Substitutions at a nanobody interface with a receiver domain protein

The target was the cyclic-phosphate processing Receiver domain-containing protein, and the binder was a nanobody, a single antibody domain that reaches its partner mainly through three loops, CDR1, CDR2 and CDR3. The nanobody covered a surface of mixed character. Its center was greasy, built from the target's Leu103, Leu104, Ala107, Val110 and Phe111. Around this lay polar and charged groups: Arg100, Thr105, Asp108 and Gln112 on helical parts, the strand residues Lys88, Tyr89 and Ser90, and the acidic Glu15 and Glu39. Gln114 and Val116 lay near the target's end.

Target sequence: MNYKLFLDDERHPAEDGWVVARSSKEAIEIVTQRGMPQELALDHDLGFKVWGISGFGQSTEYDTSRTFVRWLIDELDAGRLKLPADFKYSVHSQNPVGSRWLLLTMADIVFQFQPV

Starting nanobody sequence: EVQLVESGGGLVQPGGSLRLSCAASGVTSNNNPMGWFRQAPGKGREFVATHIRIGDDSRTNYADSVKGRFTISRDNAGNSVYLQMNSLRAEDTAVYYCLFFQLRGDRYTLNPSYWGQGTQVTVSS

Folding the sequences together gives this model.
């Protein structure tokens, strides 16, 4: 199933037709259910997340798309996901260190796991 | 048009060394990811190594089967990539393909990859 995934805790995509994820956990859930998107747009910093509301209090943890990207690598290595033909990605982070990490890591993924 | 030219393949005995080269032409940017795949007879293409440069940052990566024996490097003055292959084994016998991705724009949208025609590496007694 062809879809485009936009991962950003605040911003909206400029164009129609994107599925929006607001956290690394949400992005993982979407890709687990729908498979790899045809196009992936990434922010790096996803803000502090509150979890454990149904547990014994709340904790906050800083969320980044690195969690999602590392999960992608594990799934691709295991063969549980495959990149679609002509897969595209972009990075729209204002964090220069995070942006470069995403660019380098996603380029490595595309190079290593592209369909042959 | 982008063209990739691989060279440096040949016949070598086990334990020997070879150095592969790949020169990219028709390219206007030095930031493109480059690297190597290989294909042994009757098998699919297998990742070997990458050299990724974006701005001043760079990263290399290797398949587990070649770590410690193969070293990828890149010419800072041009779009050439090299693969130094040491301690060669019979299972390294394959056609080695250079691969190149062209990055575009501030958002780094990758275009389709470009492949060379391959260079044969044969490791045999």
């Amino acid at each position: 199933m062809n879809y485009k995934l936009f991962l950003d805790d605040e911003r909206h995509p400029a164009e129609d037709g994107w599925v929006v994820a607001r956290s690394s956990k949400e992005a993982i859930e979407i890709v687990t259910q729908r498979g790899m998107p045809q196009e992936l747009a990434l922010d790096h910093d996803l803000g502090f997340k509150v979890w454990g509301i149904s547990g014994f209090g709340q904790s906050t943890e800083y969320d980044t798309s690195r969690t999602f990207v590392r999960w992608l690598i594990d799934e691709l290595d295991a063969g549980r996901l495959k990149l679609p033909a002509d897969f595209k990605y972009s990075v729209h982070s204002q964090n220069p260190v995070g942006s470069r990490w995403l660019l380098l890591t996603m380029a490595d993924i595309v190079f290593q796991f592209q369909p042959v | 048009e982008v063209q990739l030219v691989e060279s440096g393949g040949g016949l070598v005995q086990p334990g020997g060394s070879l150095r592969l080269s790949c020169a990219a032409s028709g390219v206007t940017s030095n930031n493109n990811p480059m690297g190597w795949f290989r294909q042994a007879p009757g098998k699919g293409r297998e990742f070997v190594a990458t050299h990724i440069r974006i701005g001043d940052d760079s990263r290399t990566n290797y398949a587990d089967s070649v770590k410690g024996r193969f070293t990828i490097s890149r010419d800072n003055a041009g779009n050439s990539v090299y693969l130094q292959m040491n301690s060669l084994r019979a299972e390294d016998t394959a056609v080695y393909y250079c691969l190149f991705f062209q990055l575009r724009g501030d958002r780094y949208t990758l275009n389709p990859s470009y492949w060379g025609q391959g260079t044969q590496v044969t490791v045999s007694s």

Residues are numbered sequentially along each chain, not by an antibody scheme. Every structure and every verdict on binding here was computed; no experiment stands behind them. In each round, substitutions were made in the best design so far, called the baseline.

The first round combined arginine 59 to glycine, in CDR2, with tyrosine 108 to phenylalanine, in CDR3. In the baseline, the binder's Arg59 lay against the target's Leu104 and hydrogen-bonded to Thr105, while the binder's Tyr108 rested on Leu103. For binding to the target, the pair was predicted to be harmful, and the baseline stayed. The model gave no placement of the new residues that could be trusted. Glycine has no side chain with which to replace arginine's contacts, which may have contributed, but the two changes were not separated.

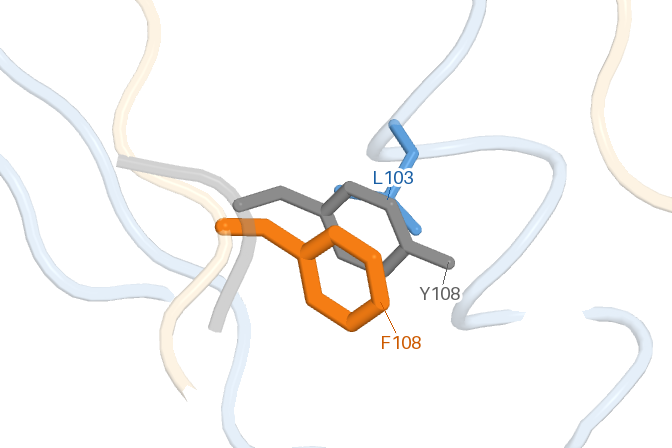
Close-up of tyrosine 108 to phenylalanine near the target's Leu103, with the old side chain in gray, the new one in orange and the target in blue. Dashes in these pictures mark polar contacts in a single prediction; the text goes by what most predictions agree on, which may be fewer bonds.

The second round made four substitutions: methionine 34 to tyrosine and glycine 35 to asparagine in CDR1, aspartate 56 to asparagine in CDR2, and leucine 99 to isoleucine in CDR3. The binder's Leu99 packed against the target's Phe111, which Met34 and Gly35 only grazed; Asp56 was at the fringe of Arg100. With all four applied, binding to the target was presumably much reduced, and the baseline was kept. No reliable pose emerged. Two of the changes put bulkier side chains into the tight space near Phe111, a plausible source of trouble, though the set cannot be untangled.

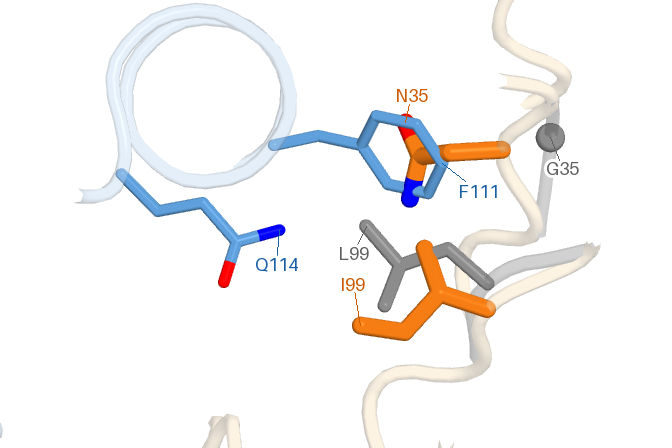
Close-up of leucine 99 to isoleucine and glycine 35 to asparagine near the target's Phe111 and Gln114, with the variant laid onto the earlier pose.

The third round changed aspartate 56 to tyrosine and aspartate 57 to asparagine in CDR2, and threonine 109 to serine and leucine 110 to phenylalanine in CDR3. The binder's Asp57 formed a salt bridge with the target's Arg100, Thr109 touched Lys88, and Leu110 packed on Tyr89 and Val110. Relative to the baseline, the set seemed to favor complex formation with the target, by prediction, and it became the new baseline. Phe110 now reached Ala107 as well as Tyr89 and Val110, Asn57 touched Arg100 and Leu104 without the salt bridge, and Ser109 kept to Lys88. Tyr56 had no steady contact, while the binder's Asn111 gained a hydrogen bond to Asp86. The larger aromatic ring at 110 may have helped by covering more greasy surface, but the credit belongs to the set.

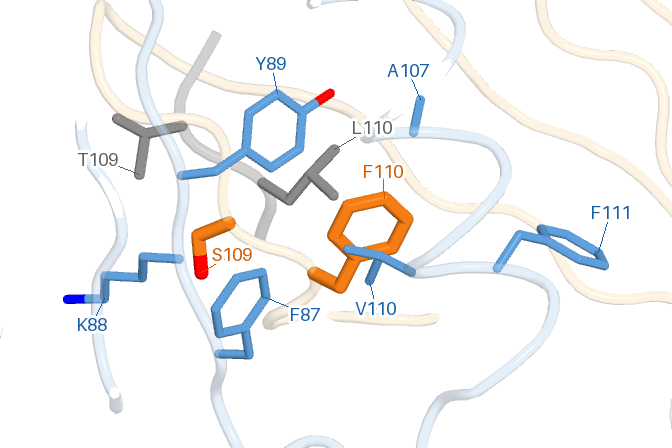
Close-up of leucine 110 to phenylalanine and threonine 109 to serine near the target's Phe87, Lys88, Tyr89, Ala107, Val110 and Phe111, with the old binder laid onto the new pose.

The fourth round paired proline 33 to alanine, in CDR1, with serine 109 to proline, in CDR3. The binder's Pro33 sat against the target's Phe111, and Ser109 against Lys88. For binding to the target, the pair was predicted to be strongly harmful, so the baseline was unchanged. Neither new residue could be placed with confidence. Proline restricts the backbone, and at 109 it may have disturbed the loop, but this round alone could not show which change mattered.

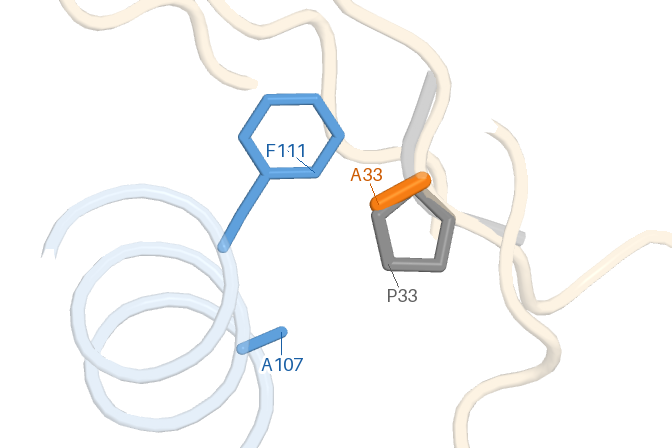
Close-up of proline 33 to alanine near the target's Ala107 and Phe111, with the variant laid onto the earlier pose.

The fifth round made glycine 35 to valine, arginine 59 to glycine, serine 109 to glycine and phenylalanine 110 to isoleucine. The binder's Gly35 skirted the target's Phe111, Arg59 held Leu104 and Thr105, Ser109 met Lys88, and Phe110 covered Tyr89, Ala107 and Val110. With these applied, binding to the target was presumably reduced by a wide margin, and the baseline stood. The model offered no dependable pose. The set removed both arginine's polar reach and an aromatic ring, either of which could have cost affinity in the prediction.

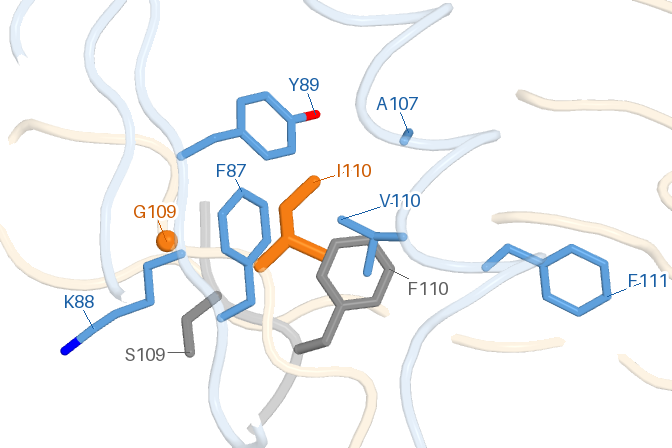
Close-up of phenylalanine 110 to isoleucine and serine 109 to glycine near the target's Phe87, Lys88, Tyr89, Ala107, Val110 and Phe111.

The sixth round tested one substitution, phenylalanine 101 to asparagine in CDR3. The binder's Phe101 lay across the target's Phe111 and Gln114. Relative to the baseline, the change seemed to favor complex formation with the target, as modelled, and was carried forward. Asn101 gave up the packing on Phe111 but formed a hydrogen bond to Gln114. The binder's Phe37 also came to touch Gln112, and Phe110 to touch Ala85 and Gln114. A likely reason is that a polar side chain suited the polar Gln114 better than a greasy ring did.

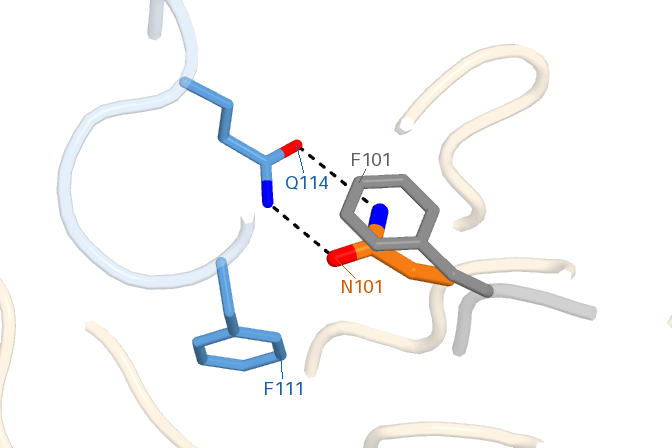
Close-up of phenylalanine 101 to asparagine near the target's Phe111 and Gln114.

The seventh round joined isoleucine 52 to phenylalanine, in CDR2, with arginine 107 to tyrosine, in CDR3. The binder's Ile52 packed on the target's Leu104, Ala107 and Asp108, and Arg107 formed salt bridges with Glu15 and Glu39. For binding to the target, the pair was predicted to be very harmful, and the baseline was retained. Phe52 still met Leu104 and Ala107, but Tyr107 touched only Ser90. Asn57 lost its contacts with Arg100 and Leu104, and the backbone hydrogen bond between the binder's Tyr108 and the target's Tyr89 disappeared. Tyrosine carries no positive charge to pair with the two glutamates, which may explain part of the loss.

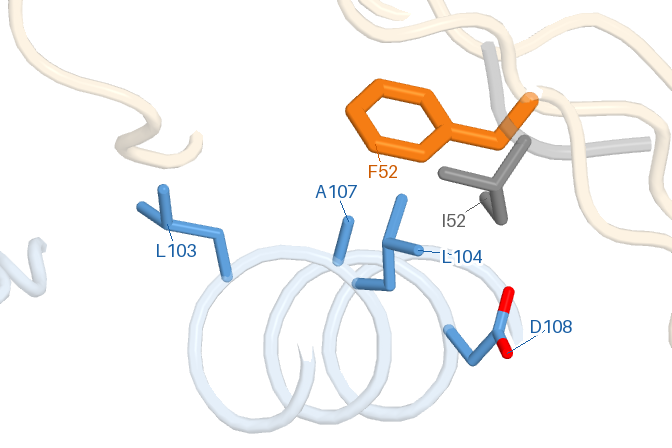
Close-up of isoleucine 52 to phenylalanine near the target's Leu103, Leu104, Ala107 and Asp108.

The eighth round brought back proline 33 to alanine, now with asparagine 57 to aspartate. The binder's Pro33 only brushed the target's Phe111, while Asn57 packed on Arg100 and Leu104. With both applied, binding to the target was presumably enhanced, and the result became the baseline. Ala33 packed on Phe111, and Asp57 regained the salt bridge with Arg100. The binder's Asn61 picked up a hydrogen bond to Asp108, whereas Arg59 lost its salt bridge to that residue. Opposite charges at 57 and Arg100 offer a reasonable explanation, though the alanine may have contributed.

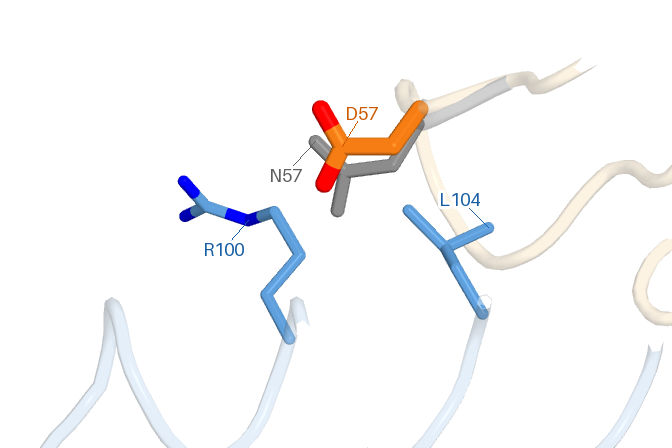
Close-up of asparagine 57 to aspartate near the target's Arg100 and Leu104.

The ninth round changed only aspartate 106 to asparagine in CDR3. The binder's Asp106 came just within reach of the target's Tyr89 and Ser90. Relative to the baseline, the substitution seemed to disfavor complex formation with the target in the model, and it was dropped. Asn106 made no lasting contact, and the binder's Phe37, Arg45 and Trp115 all lost their packing on Val116. The contacts do not show why removing one negative charge should have had this effect.

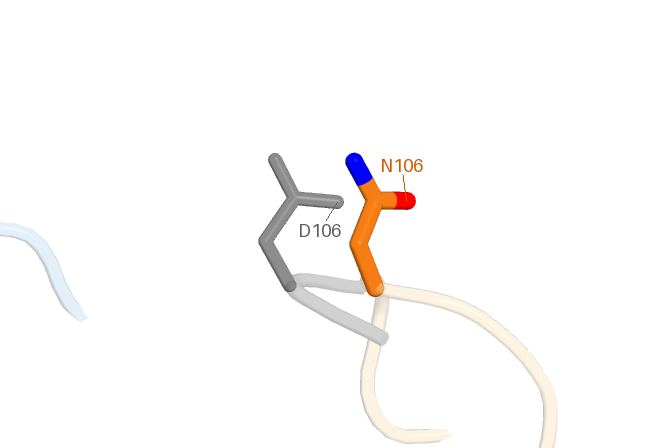
Close-up of aspartate 106 to asparagine, with no target residue near enough to be drawn.

The tenth round combined threonine 50 to phenylalanine in CDR2 with leucine 99 to tyrosine, serine 109 to leucine and serine 113 to threonine in CDR3. The binder's Thr50 and Leu99 both packed on the target's Phe111, Ser109 lay at the margin of Asp86, Phe87 and Lys88, and Ser113 hydrogen-bonded to Gln114. For binding to the target, the set was predicted to be severely harmful, and the baseline held. No trustworthy arrangement was found. Two added aromatic rings near Phe111 may have overcrowded it, although any member of the set could be responsible.

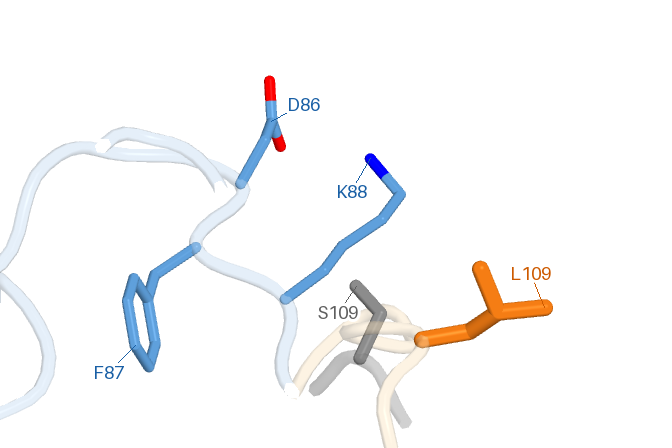
Close-up of serine 109 to leucine near the target's Asp86, Phe87 and Lys88, with the variant laid onto the earlier pose.

The eleventh round made aspartate 57 to tyrosine, tyrosine 108 to arginine, serine 109 to glutamate and serine 113 to proline. The binder's Asp57 paired with the target's Arg100, Tyr108 packed on Tyr89 and Leu103 and bonded to Tyr89 through its backbone, Ser109 was near Lys88, and Ser113 held Gln114. With the four applied, binding to the target was presumably maintained, and the baseline was not replaced. Tyr57 kept a hydrogen bond to Arg100, Arg108 kept the backbone bond but not Leu103, Glu109 packed on Lys88, and Pro113 packed on Gln114. The binder's Arg107 lost both salt bridges, and Asn111 its bond to Asp86. New contacts may have offset the lost ones.

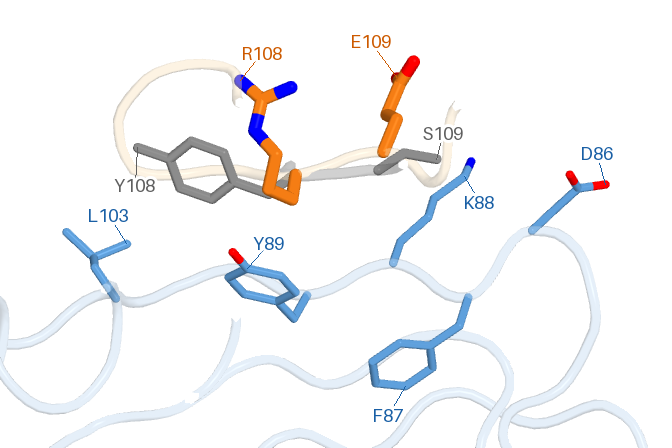
Close-up of tyrosine 108 to arginine and serine 109 to glutamate near the target's Asp86, Phe87, Lys88, Tyr89 and Leu103.

The twelfth round changed isoleucine 54 to valine in CDR2. The binder's Ile54 packed on the target's Leu103 and Leu104. Relative to the baseline, the substitution seemed to leave complex formation with the target unaffected, by prediction, and the baseline remained. Val54 kept both leucines and also touched Arg100. The two side chains are similarly greasy and differ little in size, which fits the result.

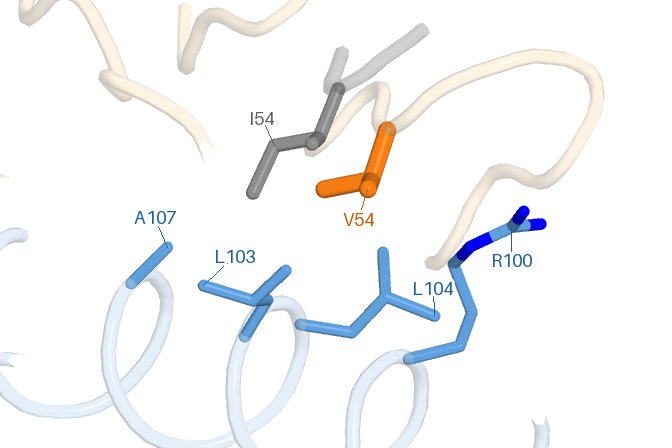
Close-up of isoleucine 54 to valine near the target's Arg100, Leu103, Leu104 and Ala107.

The thirteenth round made glycine 35 to asparagine, aspartate 57 to glutamate, arginine 59 to threonine and phenylalanine 110 to leucine. The binder's Gly35 was at the edge of the target's Phe111, Asp57 paired with Arg100, Arg59 held Leu104 and Thr105, and Phe110 packed on Val110. For binding to the target, the set was predicted to be greatly harmful, and the baseline was kept. The new residues had no reliable placement. Glutamate preserved the charge at 57, so lost charge there is an unlikely cause; the shorter side chain at 59 is one candidate among several.

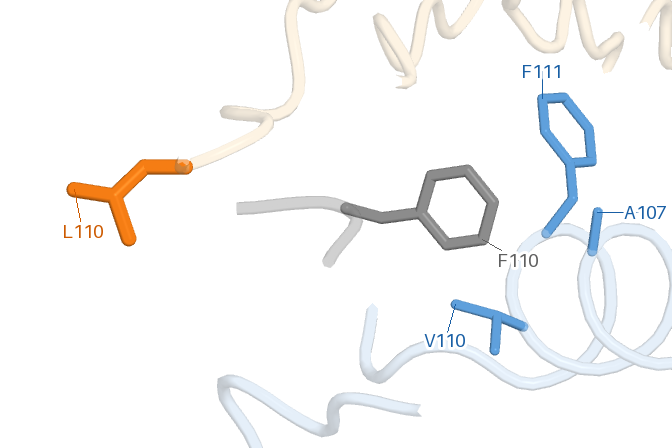
Close-up of phenylalanine 110 to leucine near the target's Ala107, Val110 and Phe111, with the variant laid onto the earlier pose.

The fourteenth round paired glycine 35 to asparagine with aspartate 106 to histidine. Both binder residues made only marginal contact, Gly35 with the target's Phe111 and Asp106 with Tyr89 and Ser90. With the pair applied, binding to the target was presumably reduced sharply, and the baseline stayed. The model could not settle the new side chains. Added bulk at 35 may have been poorly tolerated, but the change at 106 also removed a negative charge.

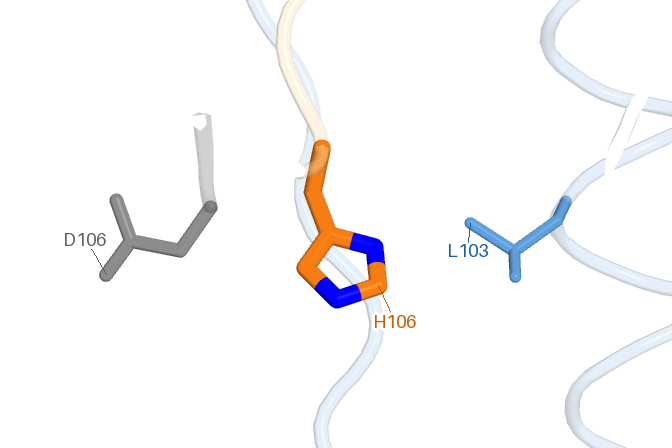
Close-up of aspartate 106 to histidine near the target's Leu103, with the variant laid onto the earlier pose.

The fifteenth round repeated isoleucine 54 to valine and added proline 112 to arginine in CDR3. The binder's Ile54 packed on the target's Leu103 and Leu104, while Pro112 had no steady contact. Relative to the baseline, the pair seemed to disfavor complex formation with the target strongly, as computed, and was not adopted. No confident placement resulted. Since valine 54 alone had been neutral on the same baseline, suspicion falls on arginine 112, perhaps through its bulk and charge or the loss of proline's rigidity.

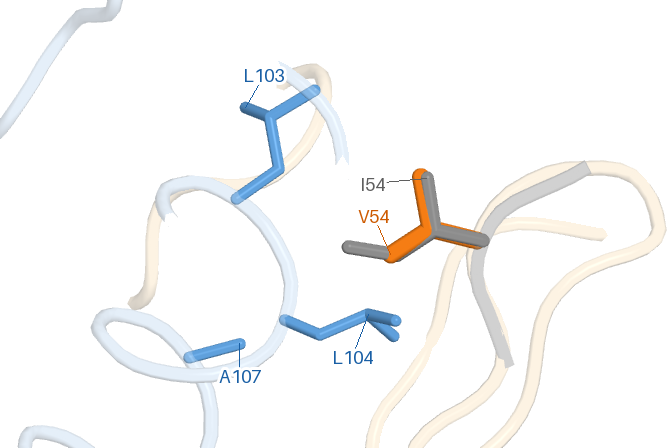
Close-up of isoleucine 54 to valine near the target's Leu103, Leu104 and Ala107, with the variant laid onto the earlier pose.

The best design overall was the one from the eighth round, with alanine 33 and aspartate 57. It was predicted to bind far better than the starting nanobody.

Final nanobody sequence: EVQLVESGGGLVQPGGSLRLSCAASGVTSNNNAMGWFRQAPGKGREFVATHIRIGYDSRTNYADSVKGRFTISRDNAGNSVYLQMNSLRAEDTAVYYCLFNQLRGDRYSFNPSYWGQGTQVTVSS

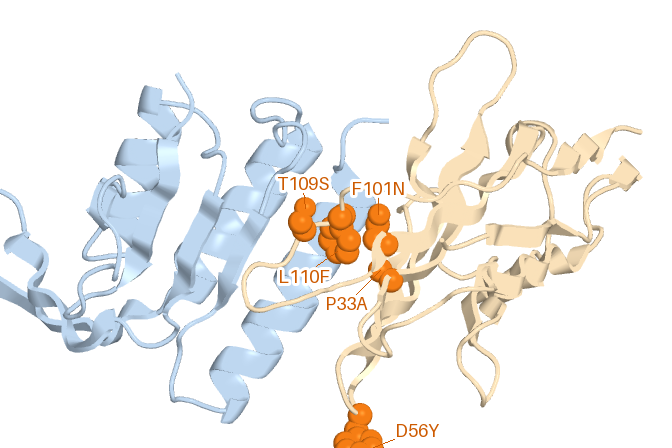
The whole final complex, with the target in pale blue, the binder in pale orange and the side chains that differ from the start as orange spheres.

For this target, the predictions favor a binder that covers the greasy center and answers the charges around it. Near the target's Phe111, they favor a small residue at binder position 33, with Thr50 and Leu99 kept beside it; glycine 35 is best left alone, since every set that enlarged it failed, though never tested by itself. Position 54 needs a modest greasy side chain for Leu103 and Leu104, and isoleucine or valine serves. Position 110 appears to suit phenylalanine, though only grouped changes support this. Position 101 wants a polar side chain for Gln114, the clearest single gain. Aspartate at 57 suits Arg100, though asparagine and tyrosine were tolerated in sets. Arginine is the safer choice at 59, facing Leu104 and Thr105, and at 107, facing Glu15 and Glu39, although one set that lost the latter salt bridges held its predicted level. Aspartate 106 is worth keeping even without a clear contact to explain it. At 109, serine is a sound choice, while proline, glycine and leucine all appeared in sets that failed. Arginine at 112 is best avoided.